# Mutating a minibinder against Colwelliaceae hemerythrin

The binder covers a long, mostly helical stretch of hemerythrin from Colwelliaceae, where leucines and methionines lie among charged and polar side chains. It meets this surface with two helices joined by a loop.

Target sequence: MSLIEWDHAKLSVGIESIDREHQVIVEFINDIAKNINKNAPADYLEMLFDRLISYTQYHFASEEAYFKHLSMQDVLLHRLQHKHFIEQLYAYKMDVHHNVTTVLLDNLLDWFVSHIQSEDRKLIQAINK

Starting binder: QERRRLRRRRRKLIEILFKAFEKPIEKLAKQIKDDKNDDKFEEADRLIDRYMKITRKLFRRAQ

Modelled complex:
């Protein structure tokens, strides 16, 4: 079961490598949801979250290489959202031994989609100016 | 049951902390001029680091 399907028209920010990285994160979250529904062992779910966290940190570093195009205000706001998302991933990882549900993952995915459609699009718009 | 309540409270606490830090950071960010060495930027950046340190302690994460 997929929580969402990638919709390029709604989710693309206009840089192919960044779009691909966003899609990978969505696929990671969907994969964790599938494994929760299959009652995968907690240790396996923890490993999946570790991989998601590592990839997300890599992805955020990719975006932050473009921050020279942003105002100082937008850099600060974008960094705060990145740090918040990472802290939420760790919180979900800590909960994996205590019955994590796909409903909780849906909230995480909604936040990520909102981040793409707001802060990441600001970044791309700044690059294209 | 008690553990489930604790987990919900921790995630809720992270949201409360985020909101508590977001407002002053946004306020400082709005006060920044186009000067790269603005004291407001440094103050906001320190608040972001403090948010990270507090959340790491709440989850007892080493790094």
């Amino acid at each position: 079961m997929s929580l969402i399907e990638w919709d390029h028209a709604k989710l693309s920010v206009g840089i192919e490598s960044i779009d691909r990285e966003h899609q990978v994160i969505v696929e990671f979250i969907n994969d964790i949801a599938k494994n929760i529904n299959k009652n995968a062992p907690a240790d396996y779910l923890e490993m999946l979250f570790d991989r998601l966290i590592s990839y997300t940190q890599y992805h955020f570093a990719s975006e932050e290489a473009y921050f020279k195009h942003l105002s100082m205000q937008d850099v600060l706001l974008h960094r705060l959202q990145h740090k918040h998302f990472i802290e939420q991933l760790y919180a979900y990882k800590m909960d994996v031994h205590h019955n994590v549900t796909t409903v909780l993952l849906d909230n995480l995915l909604d936040w990520f989609v909102s981040h793409i459609q707001s802060e990441d699009r600001k970044l791309i718009q700044a690059i294209n100016k | 049951q008690e553990r489930r309540r604790l987990r919900r409270r921790r995630r809720k606490l992270i949201e409360i902390l985020f909101k508590a830090f977001e407002k002053p950071i946004e306020k400082l960010a709005k006060q920044i001029k186009d000067d790269k060495n603005d004291d407001k930027f440094e103050e906001a950046d320190r608040l972001i680091d403090r948010y990270m340190k507090i959340t790491r302690k709440l989850f007892r994460r080493a790094q």

The binder has 63 residues, and every residue named with a higher number belongs to the target. All structures and all shifts in binding described here come from computation, and none has been checked by experiment. Each candidate is made from, and compared with, the best design so far, called the reference.

## Ile25 to Leu, Lys36 to Val and Ile48 to Val

Ile25 and Ile48, one on each binder helix, both rest against target Leu80, while loop residue Lys36 grazes Met72. What happens when all three change?

The candidate is predicted to impair binding and is dropped. It cannot be placed reliably on the target. A disturbed fit around Leu80 is plausible, but no single mutation can be blamed.

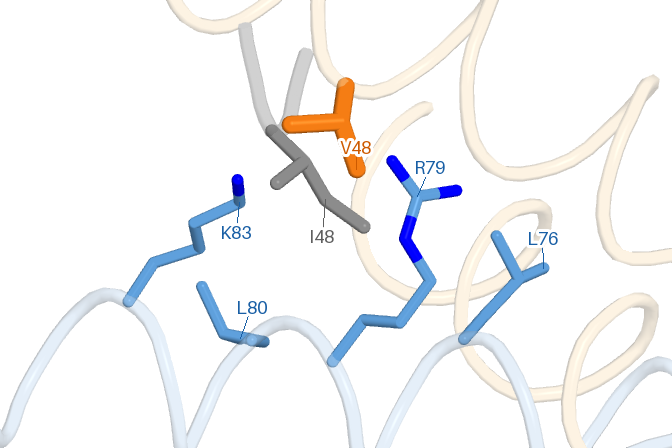
Ile48 to Val, overlaid on the reference pose, with the old side chain gray, the new one orange, and target Leu76, Arg79, Leu80 and Lys83 blue. In every panel, a dashed line is a polar contact in that particular model; the discussion ignores those that don't recur across predictions.

## Arg7 to Glu, Ile14 to Met and Phe41 to Leu

Arg7 touches target Asp95 and His98 and hydrogen-bonds to the latter's backbone. Ile14 skims His84 and Ala91, and Phe41 covers Met72, Val75 and Leu76. How does this trio fare?

Predicted binding is about the same, so the reference stays. Met14 reaches His84, Glu87, Gln88 and Ala91, but Glu7 puts a negative charge near Asp95, and Leu41 loses Val75. Gains and losses may cancel.

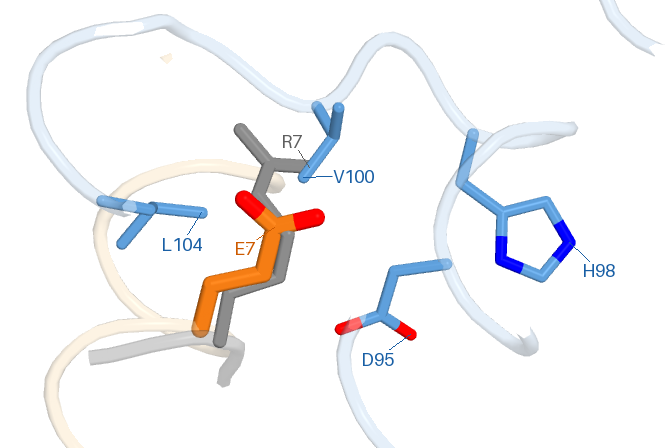
Arg7 to Glu near target Asp95 and His98, with the old binder overlaid on the new pose.

## Ala29 to Met

Ala29, late in the first helix, sits against target Gln73. What does a longer side chain do here?

The predicted effect is negative, and alanine stays. No dependable binding pose emerges, perhaps because methionine needs more room than this close approach allows.

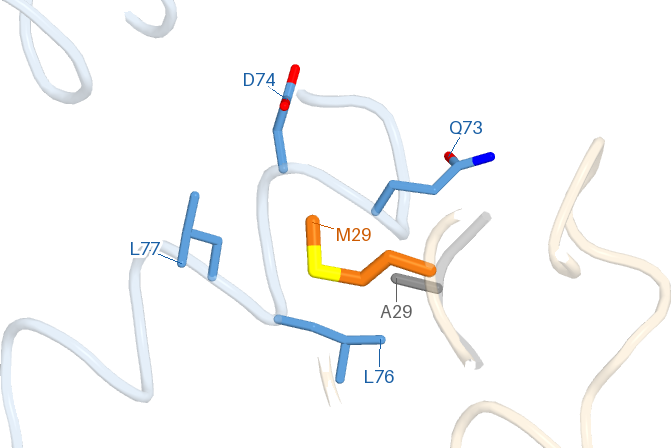
Ala29 to Met beside target Gln73, Asp74, Leu76 and Leu77.

## Arg8 to Lys

Arg8, in the first helix, has no lasting contact with the target. Does the choice of basic residue matter?

Predicted binding is essentially unchanged, and the mutation is not kept. Lysine preserves the charge and finds no partner either, which probably explains the result, although Arg11 picks up target Tyr92.

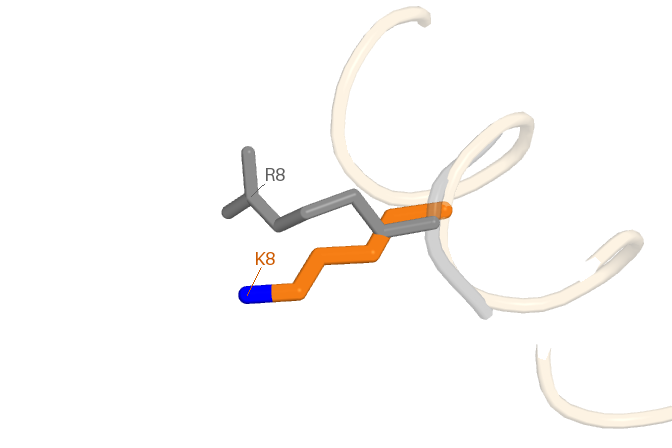
Arg8 to Lys, with no target residue near enough to draw.

## Arg4 to Ala

Arg4, near the binder's N-terminus, also lacks a steady partner. What follows from removing its charge?

The predicted effect is neutral, and the reference stands. Arg11 again gains target Tyr92, but Ala4 stays unengaged, suggesting that the arginine contributes little.

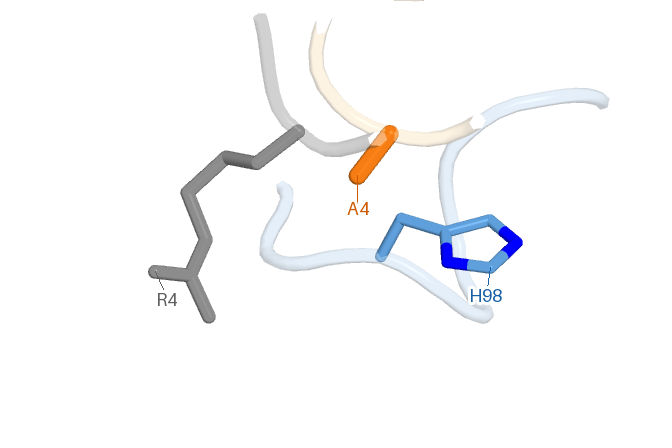
Arg4 to Ala near target His98, with the old binder overlaid on the new pose.

## Lys33 to Glu

Lys33 lies in the binder's loop and makes no persistent target contact. How does charge reversal play out?

It is predicted to impair binding and is discarded. The candidate has no trustworthy pose, so contacts do not explain the loss. Altered loop shape or longer-range electrostatics could be involved.

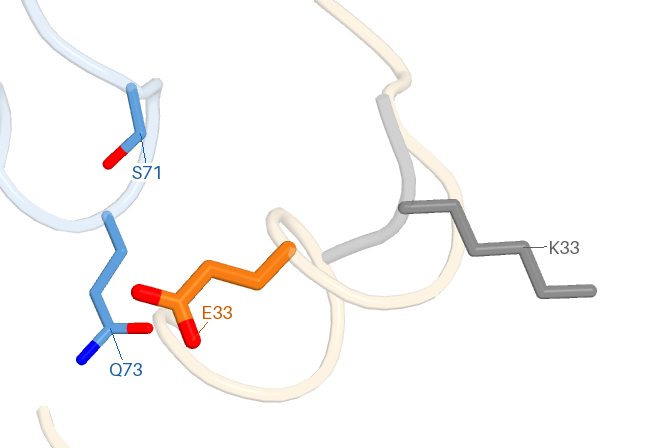
Lys33 to Glu, overlaid on the reference pose near target Ser71 and Gln73.

## Phe59 to Met

Phe59, late in the second helix, lies on target Ala91 and Met94. What if a flexible chain replaces the ring?

Predicted binding holds level, and the reference is retained. Met59 keeps Ala91 and trades Met94 for Glu87 and Tyr90, so either hydrophobic residue seems to serve.

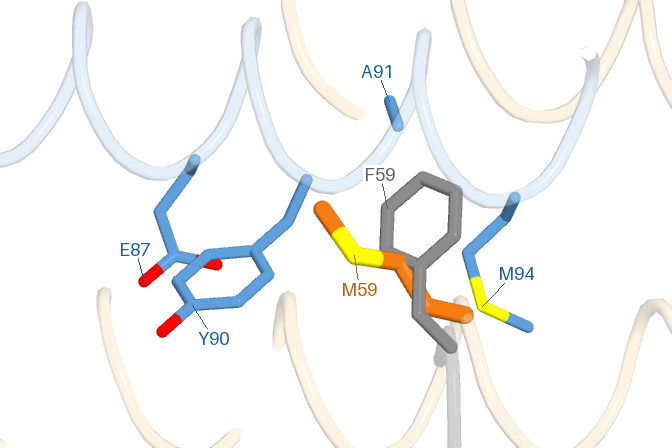
Phe59 to Met among target Glu87, Tyr90, Ala91 and Met94.

## Arg3 to Ile, Ile25 to Thr and Tyr51 to Lys

Arg3 brushes target His98, Ile25 contacts Leu80, and Tyr51 both leans on His84 and hydrogen-bonds to it. What is the combined effect?

The predicted effect is negative, and none of the three is kept. The bound arrangement becomes uncertain. Threonine offers less nonpolar surface and lysine lacks tyrosine's ring and hydroxyl, but their possible costs cannot be separated.

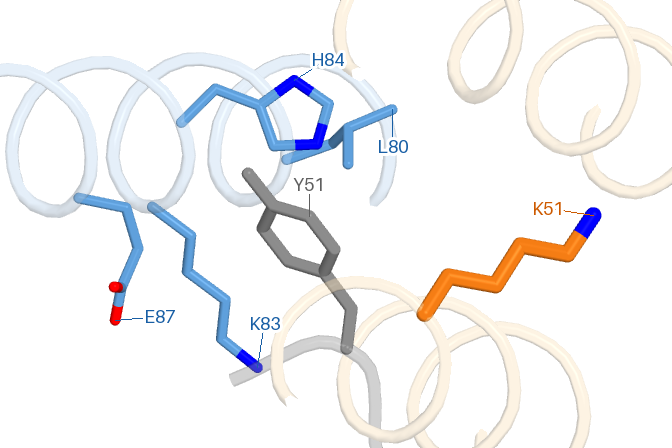
Tyr51 to Lys beside target Leu80, Lys83, His84 and Glu87.

## Arg4 to Ala, Met52 to Val and Phe59 to Met

Met52, in the second helix, spans target Lys83 and Glu87. Arg4 has no steady partner, and Phe59 meets Ala91 and Met94. What comes of mutating them together?

This candidate is predicted to improve binding and becomes the reference. Val52 retains only Lys83, Met59 touches Tyr90, Ala91 and Met94, and binder Arg56 gains Tyr90, while Arg7 slips off Asp95. The smaller valine may let its neighbours settle. The other two mutations are neutral alone, but valine is never tested separately, so the gain may require the combination.

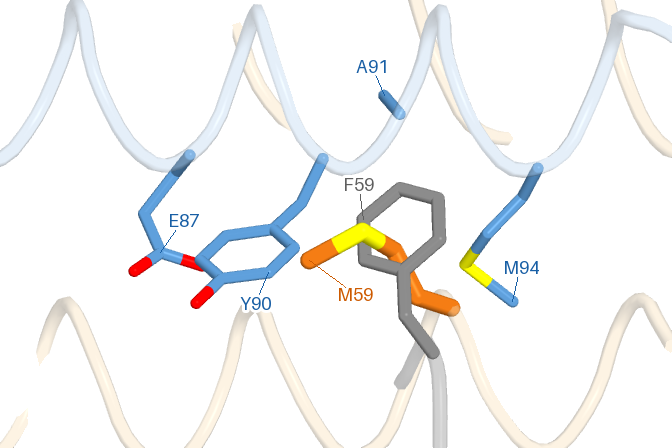
Phe59 to Met facing target Glu87, Tyr90, Ala91 and Met94.

## Ala29 to Ser

Ala29 still abuts target Gln73. Does adding a hydroxyl make a difference?

Predicted binding stays much the same, and alanine remains. Ser29 keeps the Gln73 contact, and Arg7 regains Asp95. Set beside the methionine result, this suggests that small size matters more here than polarity.

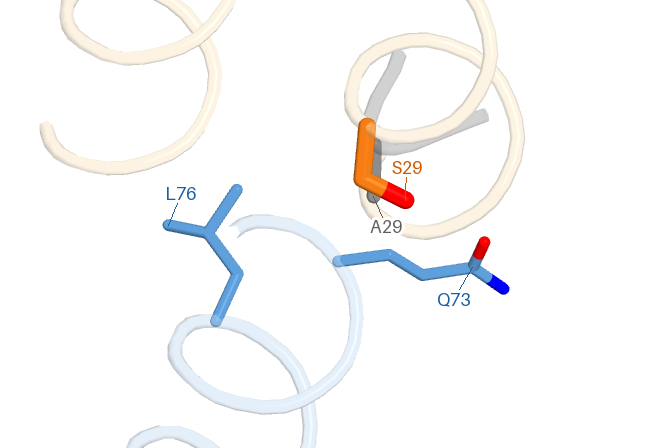
Ala29 to Ser next to target Gln73 and Leu76.

## Ile25 to Phe

Ile25 presses against target Leu80. How does a larger, aromatic side chain perform?

The predicted effect is strongly negative, and the candidate is rejected. No reliable pose is found, possibly because the rigid ring cannot fit where isoleucine does. Unlike the earlier candidates that alter Ile25, this one isolates the position's sensitivity.

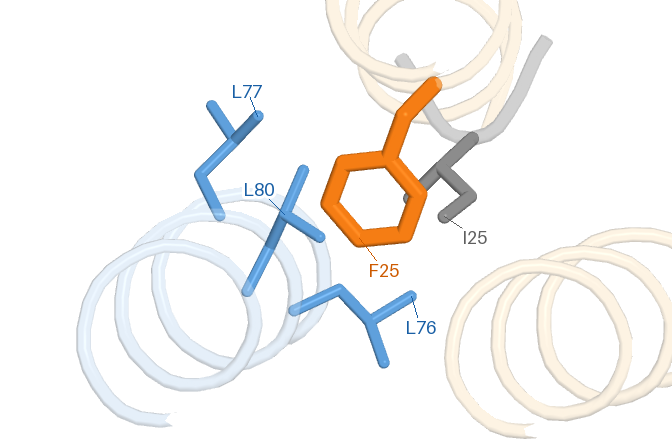
Ile25 to Phe beside target Leu76, Leu77 and Leu80.

## Glu15 to Lys, Asp34 to Asn and Met59 to Phe

Glu15 hydrogen-bonds to target His84, loop residue Asp34 has no regular partner, and Met59 touches Tyr90, Ala91 and Met94. Where do these mutations lead?

The predicted effect is neutral, leaving the reference in place. Lys15 only grazes His84, Gln88 and Asn107, Asn34 stays free, and Phe59 meets Glu87, Tyr90 and Ala91. The lost hydrogen bond appears dispensable, though the other changes could mask a cost.

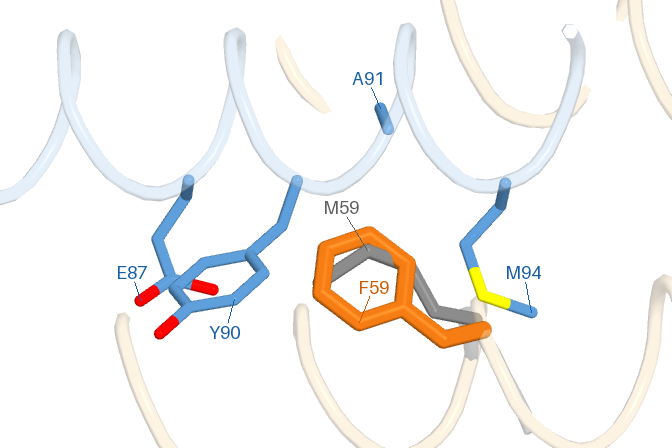
Met59 to Phe among target Glu87, Tyr90, Ala91 and Met94.

## Val52 to Tyr

Val52 touches target Lys83. What does tyrosine's longer reach bring?

It is predicted to impair binding, so valine stays. Tyr52 contacts both Lys83 and Glu87, Arg7 regains Asp95, and Asp35 meets Met72. These added contacts do not explain the loss. Methionine also reaches Glu87 from here, which hints that a compact residue leaving it room is preferable.

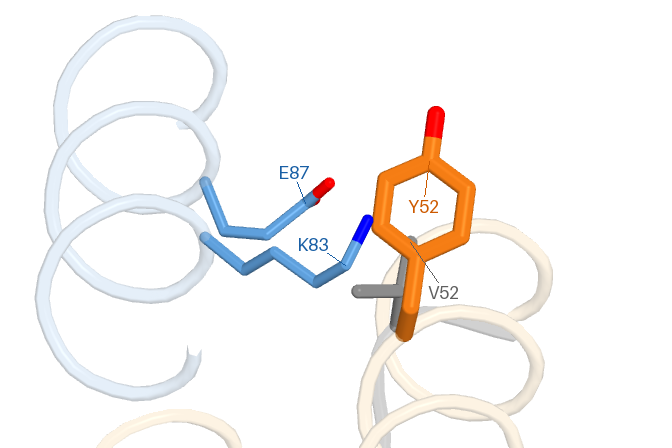
Val52 to Tyr alongside target Lys83 and Glu87.

## Phe18 to Met

Phe18, midway along the first helix, covers target Leu80 and His84. Does its ring matter?

Predicted binding is comparable, and phenylalanine is retained. Met18 keeps both contacts and adds Gln81, so nonpolar coverage seems more important than aromaticity.

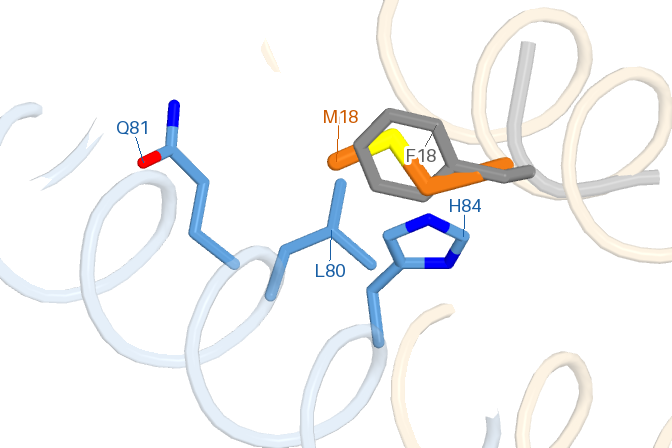
Phe18 to Met against target Leu80, Gln81 and His84.

## Arg10 to Met

In the current reference, Arg10 on the first helix forms a salt bridge with target Asp95. What happens with an uncharged replacement?

The predicted effect is positive, and Met10 joins the reference. It lies against Ala91 and Met94. Nearby, Arg7 leaves His98 and gains Met94, while Ala4 touches His98 and makes a backbone hydrogen bond with Asn99. Thr55 loses its packing against Glu87. Covering a nonpolar patch probably outweighs an exposed salt bridge, which must compete with water.

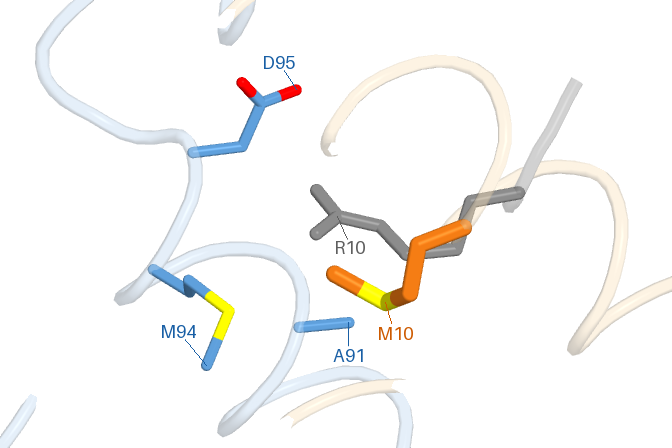
Arg10 to Met near target Ala91, Met94 and Asp95.

## Glu15 to Asp

Glu15, in the first helix, now hydrogen-bonds to target Gln88. What results from shortening it while keeping its charge?

The mutation is predicted to improve binding and is carried forward. Asp15 only skims His84 and Gln88, but Ile14 now rests on Glu87 and Gln88, and Tyr51 on Glu87. Ala4 loses its new contacts, and Arg7 leaves Asp95. The shorter acid may allow a closer fit at the centre of the interface.

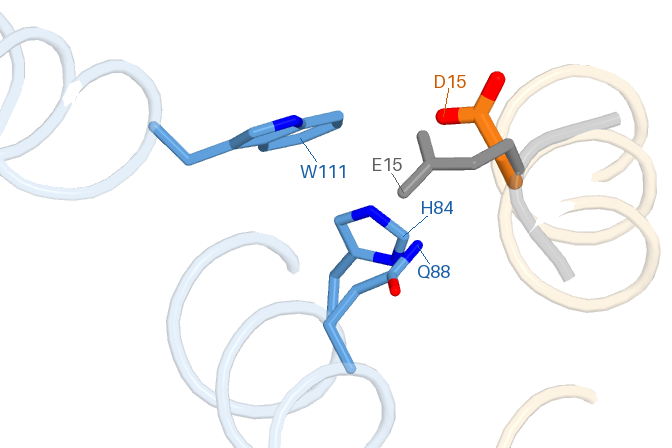
Glu15 to Asp near target His84, Gln88 and Trp111.

## Lys33 to Glu in the updated reference

Lys33 still has no stable target contact. How does the reversal fare in this background?

It is predicted to impair binding greatly, and lysine stays. Glu33 touches Gln73, and Arg7 and Met59 gain contacts, but Ile14 loses Glu87 and Gln88, and Tyr51 loses Glu87. The loop's charge may influence how the whole binder sits, which would fit both tests of this mutation.

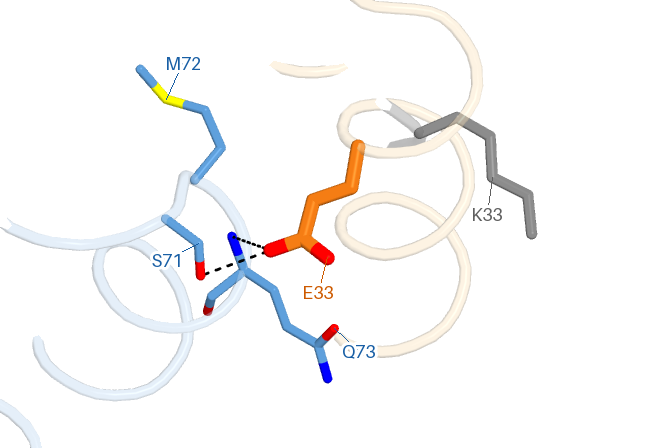
Lys33 to Glu beside target Ser71, Met72 and Gln73.

## Glu22 to Lys

Glu22, in the first helix, lies across target Leu80. Does the sign of its charge count?

Predicted binding is little changed, and the mutation is not adopted. Lys22 keeps Leu80, though binder Glu26 loses Leu77. The contact probably relies on the hydrocarbon stem that both side chains have.

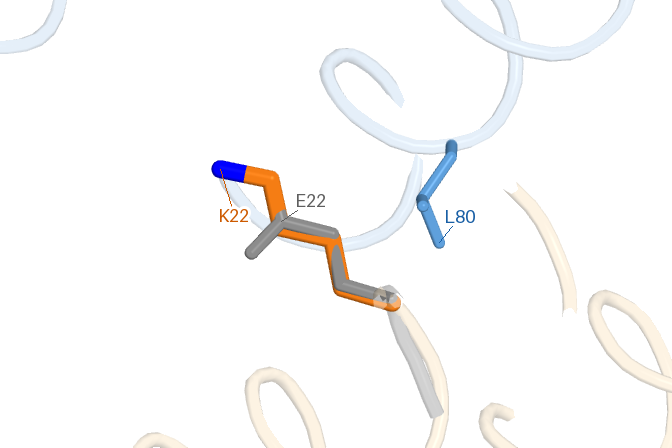
Glu22 to Lys next to target Leu80.

## What this target wants from a binder

The best design carries Arg4 to Ala, Arg10 to Met, Glu15 to Asp, Met52 to Val and Phe59 to Met. Together they are predicted to improve binding greatly over the start.

Final binder: QERARLRRRMRKLIDILFKAFEKPIEKLAKQIKDDKNDDKFEEADRLIDRYVKITRKLMRRAQ

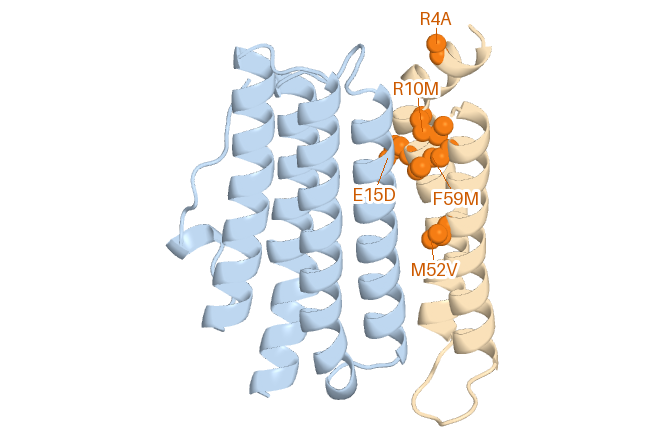
The final complex, with the target pale blue, the binder pale orange and the side chains that differ from the start as orange spheres.

The predictions favor nonpolar cover for two target patches. Binder Phe18, Ile25, Ile32, Phe41, Ala44 and Ile48 cover the one around Met72, Leu76 and Leu80. Met10 and Met59 cover the one around Tyr90, Ala91 and Met94. Either methionine or phenylalanine suits positions 18 and 59.

Polar links complete the modelled interface, though none is tested alone. Arg11, Asp45 and Arg56 form salt bridges with target Asp95, Arg79 and Glu87 respectively, while Tyr51 hydrogen-bonds to His84 and Thr55 to Glu87.

The predictions also favor compact side chains: aspartate at 15, alanine or serine at 29, and valine at 52. They argue against phenylalanine at 25, methionine at 29 and tyrosine at 52, and against glutamate at 33, even though the lysine there has no steady partner on the target.